# Side-chain swaps in a minibinder against a PTS EIIA domain

The target is a PTS EIIA type-4 domain-containing protein from Lactobacillales.

Target sequence: MDRTIIVLCHGFWGQSLVNDFQEFFGSSCEIKVFPLGKDTSKEKYEKDVLSYAKNKPQSILVCDLFGSTTFQVALKIALDSKIPAFMNLSLGLLMSIADILEEEKSFEESIDTLELNESLCRNNIVRLYHEFKNGGDTNGRIDTNKN

Starting minibinder: GEEEIEEILKEIEEAKSPEEKIEALLKLIRLGRKKAASKVLSKYSKEELEDLLKVAREAYREAIKAARSGKGSERDVEIAKTLVMAIITAIDEQ

Backbone model:
């Protein structure tokens, strides 16, 4: 089964990270990088990523930075396409996701594993969005962790 | 209470800059009034929301730096993060 990690990153460092990840650790997952250039419009970038994602039914998204253009695009596509998305691109994040995607189980079971993984929950941007939308007013308390 | 919220809402209406609006919106979120902040944001155009997002991201970065150096709190970071999410959500709902 062809499983794809779609990486959204500012500039070209993410491609270098992915190249080294594959060189040193090897993964059966396809990892496709979409670098965001300084002059690339958000609308064109989103269109390009979405067009690619439509042809990859077993894909998940990874972006580099909370609140950034890559984050906004990843979130919108993840919600529209109902696929997982994670932020804070790193070697460790890629390893964790790839290990889960390479397990001998259905893609739907792999998504369930990704969504329930405690080490990934802080990076899960769809979960962050739903917690924001479903959280109520706190009257001075922030609805996070153990505060 | 409600009087404090009304004062902040007036502050937002009278604000002359995105920076002033962000400062007031952070006050609403600090008081736990995320839904009030979202309602205010829903009234802005996409162009205005993009300007606000830029300022909110800067506020978030500053909150992180302050927390790291011991001059601010993790609560400040979470408040700023919540505002960034509120603005992004408002843009997406356009």
């Amino acid at each position: 089964m062809d499983r794809t990690i779609i990486v959204l990153c500012h500039g070209f460092w993410g491609q270098s990270l992915v190249n080294d990840f594959q060189e040193f650790f090897g993964s059966s997952c396809e990892i496709k990088v979409f670098p965001l250039g300084k002059d690339t419009s958000k609308e064109k970038y989103e269109k390009d990523v979405l067009s690619y994602a439509k042809n990859k039914p077993q894909s998940i998204l990874v972006c580099d930075l909370f609140g950034s253009t890559t984050f906004q695009v990843a979130l919108k596509i993840a919600l529209d396409s109902k696929i997982p998305a994670f932020m804070n691109l790193s070697l460790g994040l890629l390893m964790s996701i790839a290990d889960i995607l390479e397990e001998e189980k259905s893609f739907e079971e792999s998504i369930d594993t990704l969504e329930l993984n405690e080490s990934l929950c802080r990076n899960n941007i769809v979960r962050l969005y739903h917690e924001f939308k479903n959280g109520g007013d706190t009257n001075g308390r922030i609805d996070t962790n153990k505060n | 209470g409600e009087e404090e919220i009304e004062e902040i809402l007036k502050e937002i209406e009278e604000a002359k800059s995105p920076e002033e609006k962000i400062e007031a919106l952070l006050k609403l979120i600090r008081l736990g009034r995320k839904k009030a902040a979202s309602k205010v944001l829903s009234k802005y155009s996409k162009e205005e929301l993009e300007d606000l997002l830029k300022v909110a991201r800067e506020a978030y970065r500053e909150a992180i730096k302050a927390a790291r150096s011991g001059k601010g709190s993790e609560r400040d970071v979470e408040i700023a993060k919540t505002l960034v999410m509120a603005i992004i959500t408002a843009i997406d709902e356009q």

All structures and binding outcomes described here are computed, and none has been checked by experiment.

## K35N

The swap K35N, in the binder's third helix, scores about level with the starting design. Lys35 rests against target Asp137 and hydrogen-bonds to it through the binder's backbone, and asparagine preserves both contacts. Elsewhere, binder Lys34 gains contact with target Gly135, while binder Arg57 loses its hydrogen bond to target Gly67. The starting design remains the running best.

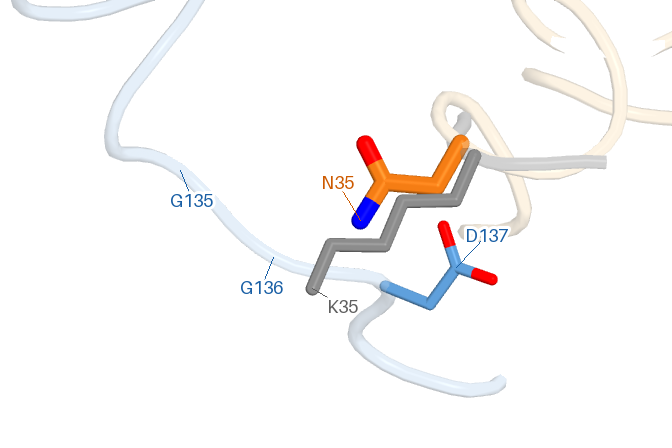
K35N beside target Gly135, Gly136 and Asp137, with the old side chain in gray, the new one in orange and target residues in blue. In every panel, a dashed line is a polar contact in that particular model; the text follows the consensus of the predictions, so the two can differ.

## M85L

Predicted binding is essentially unchanged by M85L, in the fifth helix. Met85 nestles among target Phe66, Phe71, Leu128, Tyr129 and Phe132. The shorter leucine reaches all but Tyr129, and binder Lys34 again picks up target Gly135. This largely aromatic patch seems to accept either hydrophobic side chain, and methionine stays.

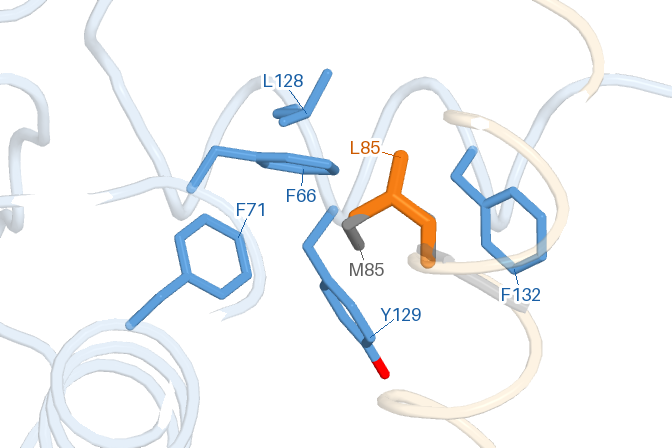
M85L among target Phe66, Phe71, Leu128, Tyr129 and Phe132.

## E58K

Reversing a charge in the fourth helix with E58K makes no appreciable difference to the score. Neither glutamate nor lysine holds a lasting contact with the target, which probably explains the indifference. The swap is set aside.

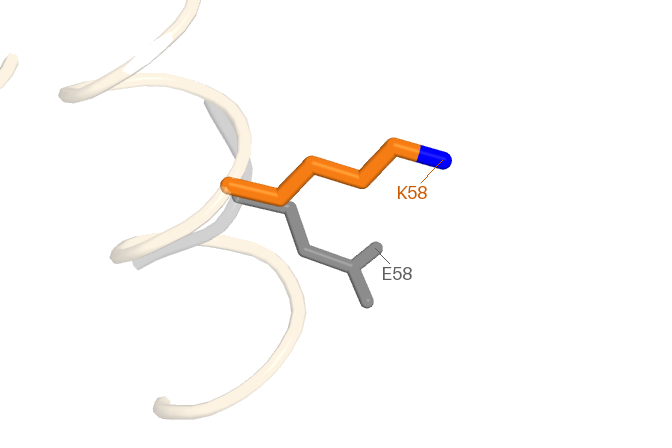
E58K, with no target residue near enough to be drawn.

## S38G

The S38G mutant scores on a par with the running best and is not kept. Ser38, in the third helix, only grazes target Phe132, and glycine makes no persistent contact. So light a touch appears to contribute little.

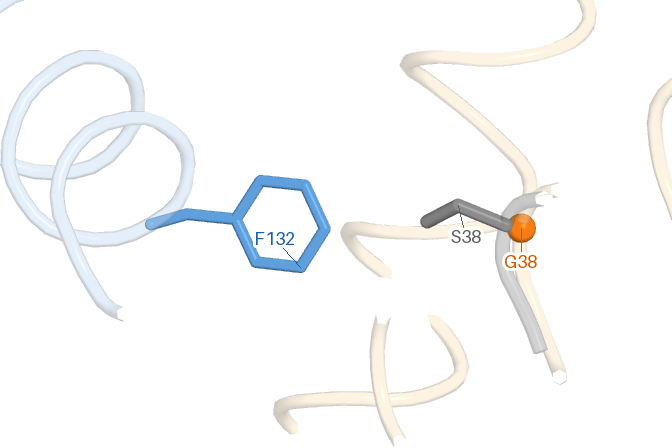
S38G near target Phe132.

## R57N

With R57N, in the fourth helix, predicted binding is stronger, and this mutant becomes the running best. Arg57 hydrogen-bonds to the backbone of target Gly67 and lies against both Gly67 and Ser68. Asparagine keeps the bond and the packing at Gly67 but gives up Ser68.

Since the residue gains no contact, the contacts alone do not explain the improvement. One possibility is that a short, neutral amide satisfies this loop's backbone more cheaply than arginine, whose flexible chain must be immobilized and whose charge must shed some water.

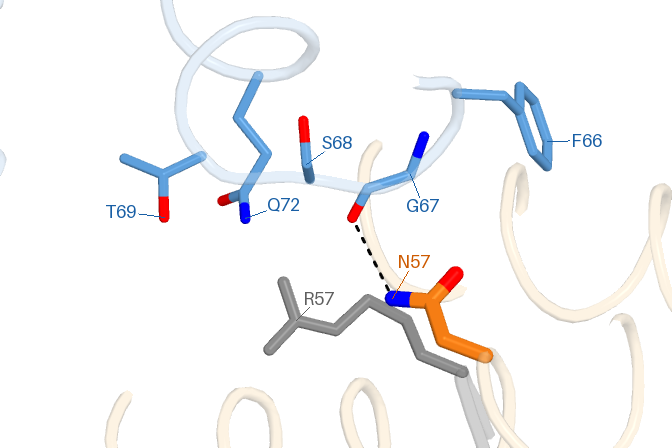
R57N beside target Phe66, Gly67, Ser68, Thr69 and Gln72.

## K35E

Added to the design carrying Asn57, K35E leaves predicted binding about where it was. Glutamate retains the backbone hydrogen bond and packing with target Asp137, although it brings two negative charges together. Binder Leu53 gains contact with target Gln72, while binder Arg33 loses a hydrogen bond to target Asn139 and binder Asp92 loses its salt bridge to target Lys76. The swap is not adopted, but its tolerance suggests that the main chain matters more than charge at position 35.

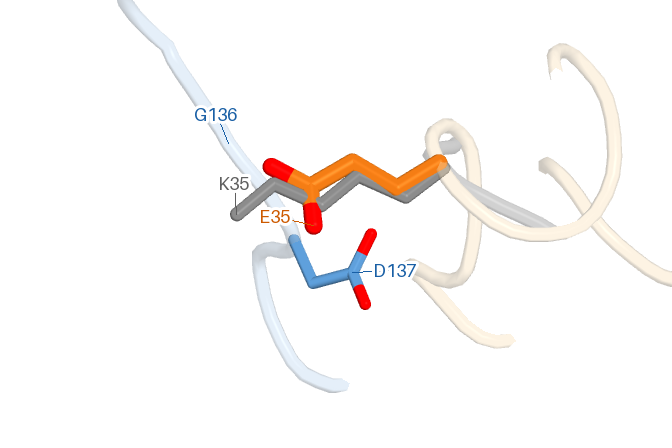
K35E next to target Gly136 and Asp137.

## E50Q

E50Q, in the fourth helix, roughly ties with the running best. The salt bridge from Glu50 to target Lys42 gives way to a hydrogen bond from glutamine to target Gln72, which binder Leu53 now touches as well. Either the new contacts compensate or the bridge is worth little. Glutamate is retained.

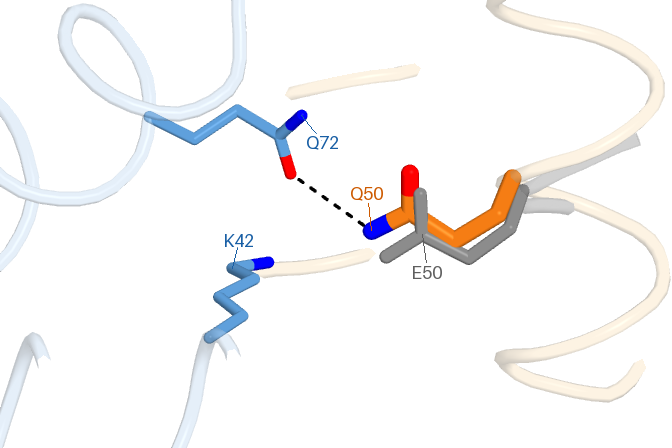
E50Q with target Lys42 and Gln72.

## E50D

Shortening the same side chain with E50D has no clear effect on predicted binding, and the running best stands. Aspartate keeps the charge but loses the bridge to target Lys42 and finds no stable replacement. This suggests that the bridge is dispensable, as ion pairs exposed to water often are.

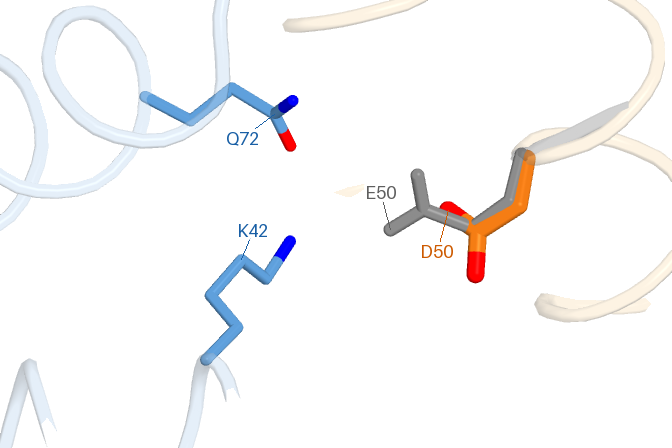
E50D with target Lys42 and Gln72.

## A86M

The A86M mutant scores far below the running best and is discarded. Ala86, in the fifth helix, sits against target Phe132. Methionine touches that ring too, but binder Lys34 loses both its packing against Phe132 and its hydrogen bond to that residue's backbone. The bond from binder Arg33 to target Asn139 also disappears.

The likely cause is crowding. Alanine seems to leave room for Phe132 to meet the third and fifth helices together, and a longer side chain may disrupt that fit even though it is hydrophobic.

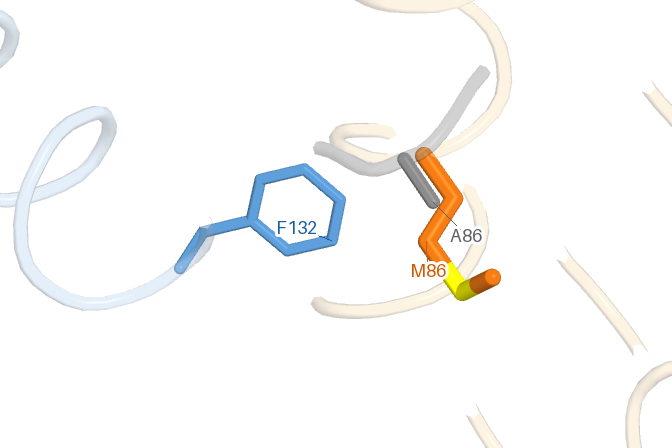
A86M against target Phe132.

## L31Y

Predicted binding holds steady with L31Y, in the second helix. Residue 31 forms a backbone-to-backbone hydrogen bond with target Gly140 whether it is leucine or tyrosine, and the ring adds no contact. The salt bridge between binder Asp92 and target Lys76 drops out at no evident cost. Leucine stays.

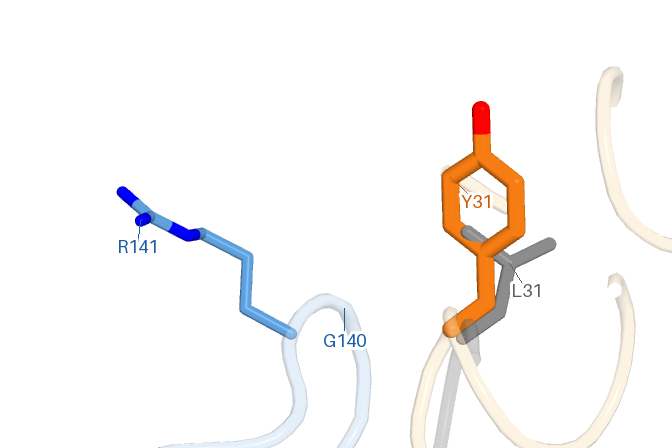
L31Y near target Gly140 and Arg141.

## E93Q

Neutralizing the end of the fifth helix with E93Q gives much the same score as the running best. Glu93 forms a salt bridge with target Lys133, whereas glutamine merely brushes it. This ion pair also appears to add little, and the swap is not carried forward.

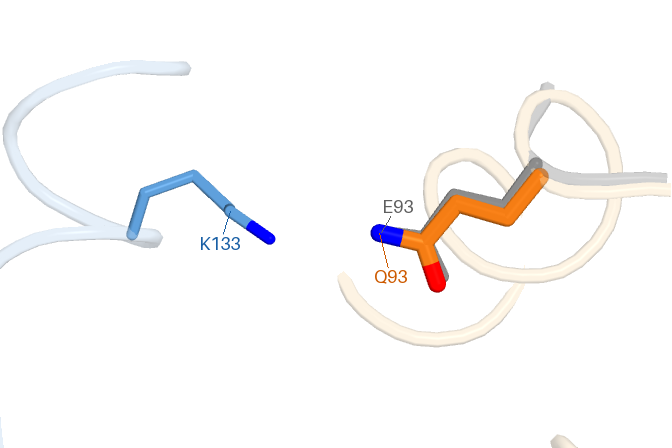
E93Q beside target Lys133.

## K35N with Asn57 present

K35N, now made alongside Asn57, again leaves predicted binding about the same. Like lysine, asparagine lies against target Asp137 and bonds to it through the backbone. Binder Arg33 gains contact with Asp137 too, without a discernible benefit, so Lys35 remains.

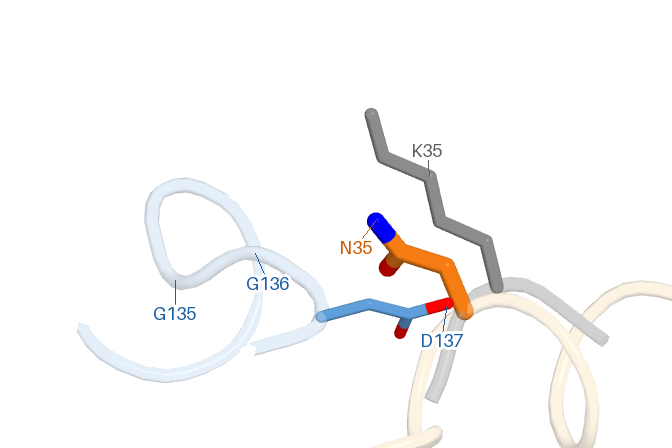
K35N beside target Gly135, Gly136 and Asp137.

## R30M

The second-helix swap R30M scores neither clearly above nor below the running best and is left out. Arg30 has only a glancing contact with target Gly140, and methionine has no sustained one. Once more, binder Asp92 loses its bridge to target Lys76 with no apparent penalty.

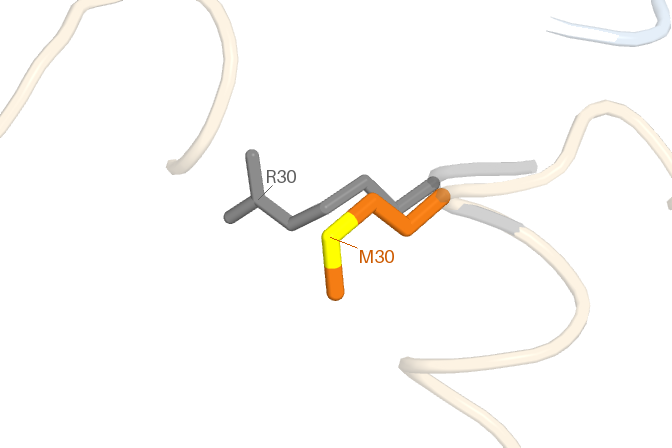
R30M, with no target residue close enough to appear.

## R75K

R75K, in the fifth helix, makes little difference to predicted binding. Arg75 donates a hydrogen bond to the backbone of target Gly140, while lysine keeps the charge but has no regular partner on the target. The bond is probably a minor contributor, and the running best is unchanged.

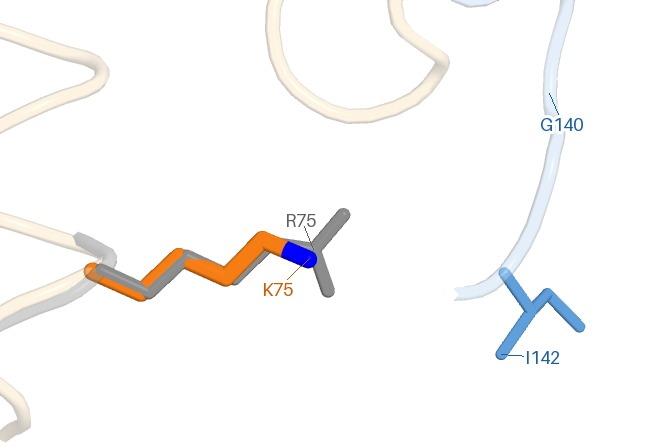
R75K near target Gly140 and Ile142.

## D92L

The D92L mutant scores above the running best and takes its place. Asp92, near the end of the fifth helix, forms a salt bridge with target Lys76. Leucine instead lies against both Leu75 and Lys76 on that target helix. In addition, binder Thr89 gains contact with target Tyr129, and binder Gly32 adds a backbone-to-backbone hydrogen bond with target Asn139.

A lysine offers a hydrocarbon stem as well as a charged tip, so Lys76 and Leu75 plausibly form a surface better suited to leucine than to a carboxylate. Earlier mutants lose the salt bridge without improving, which points to the new contacts as the source of the gain, though their separate shares are unknown.

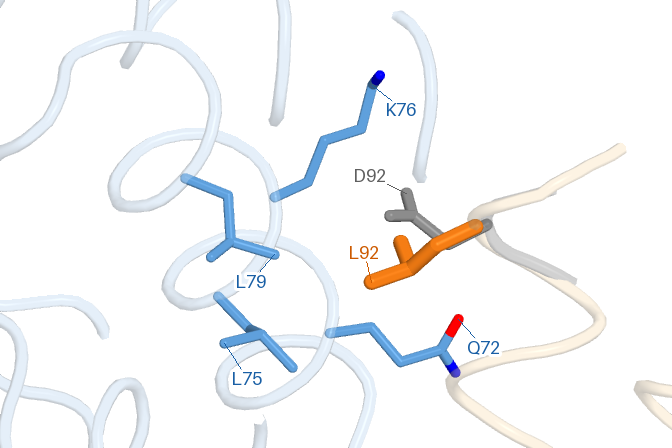
D92L beside target Gln72, Leu75, Lys76 and Leu79.

## The design carrying R57N and D92L

The best design overall combines R57N and D92L, and its predicted binding is far stronger than that of the starting minibinder.

Final sequence: GEEEIEEILKEIEEAKSPEEKIEALLKLIRLGRKKAASKVLSKYSKEELEDLLKVANEAYREAIKAARSGKGSERDVEIAKTLVMAIITAILEQ

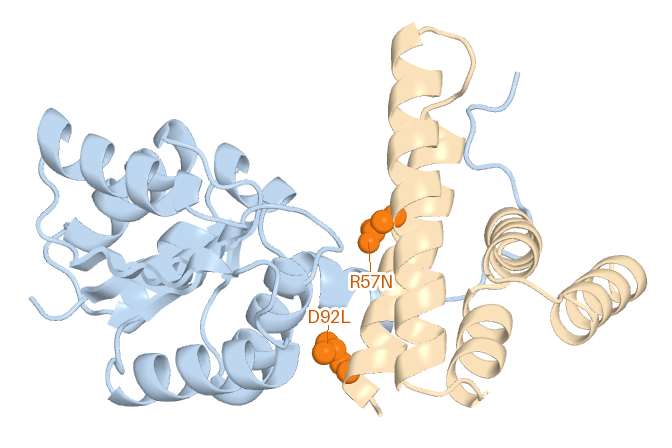
The whole final complex, with the target in pale blue, the binder in pale orange and the side chains changed by R57N and D92L as orange spheres.

## What this target wants from a binder

The predictions favor a largely hydrophobic face on the binder's fifth helix. Position 85, as methionine or leucine, meets the patch around target Phe66, Phe71, Leu128 and Phe132. Position 86 favors the small alanine, and leucine at 92 extends the face to target Leu75 and Lys76. Binder Lys81, Thr82, Val84, Ile88 and Thr89, with Tyr60 from the fourth helix, complete the modeled packing, although no swap tests them.

Along the target's loops, the predictions favor hydrogen bonds involving backbone atoms. Asparagine at binder position 57 suits target Gly67 better than arginine does. The main chain of binder residues 31, 32, 34 and 35 engages target Asp137 through Gly140, with latitude in the side chains at 31 and 35, while binder Lys34 reaches the backbone of target Phe132 and Gly135.

The salt bridges from binder positions 50 and 93 each appear optional. The thing to avoid, on these predictions, is added bulk at position 86, where methionine costs the binder its neighboring contacts around target Phe132.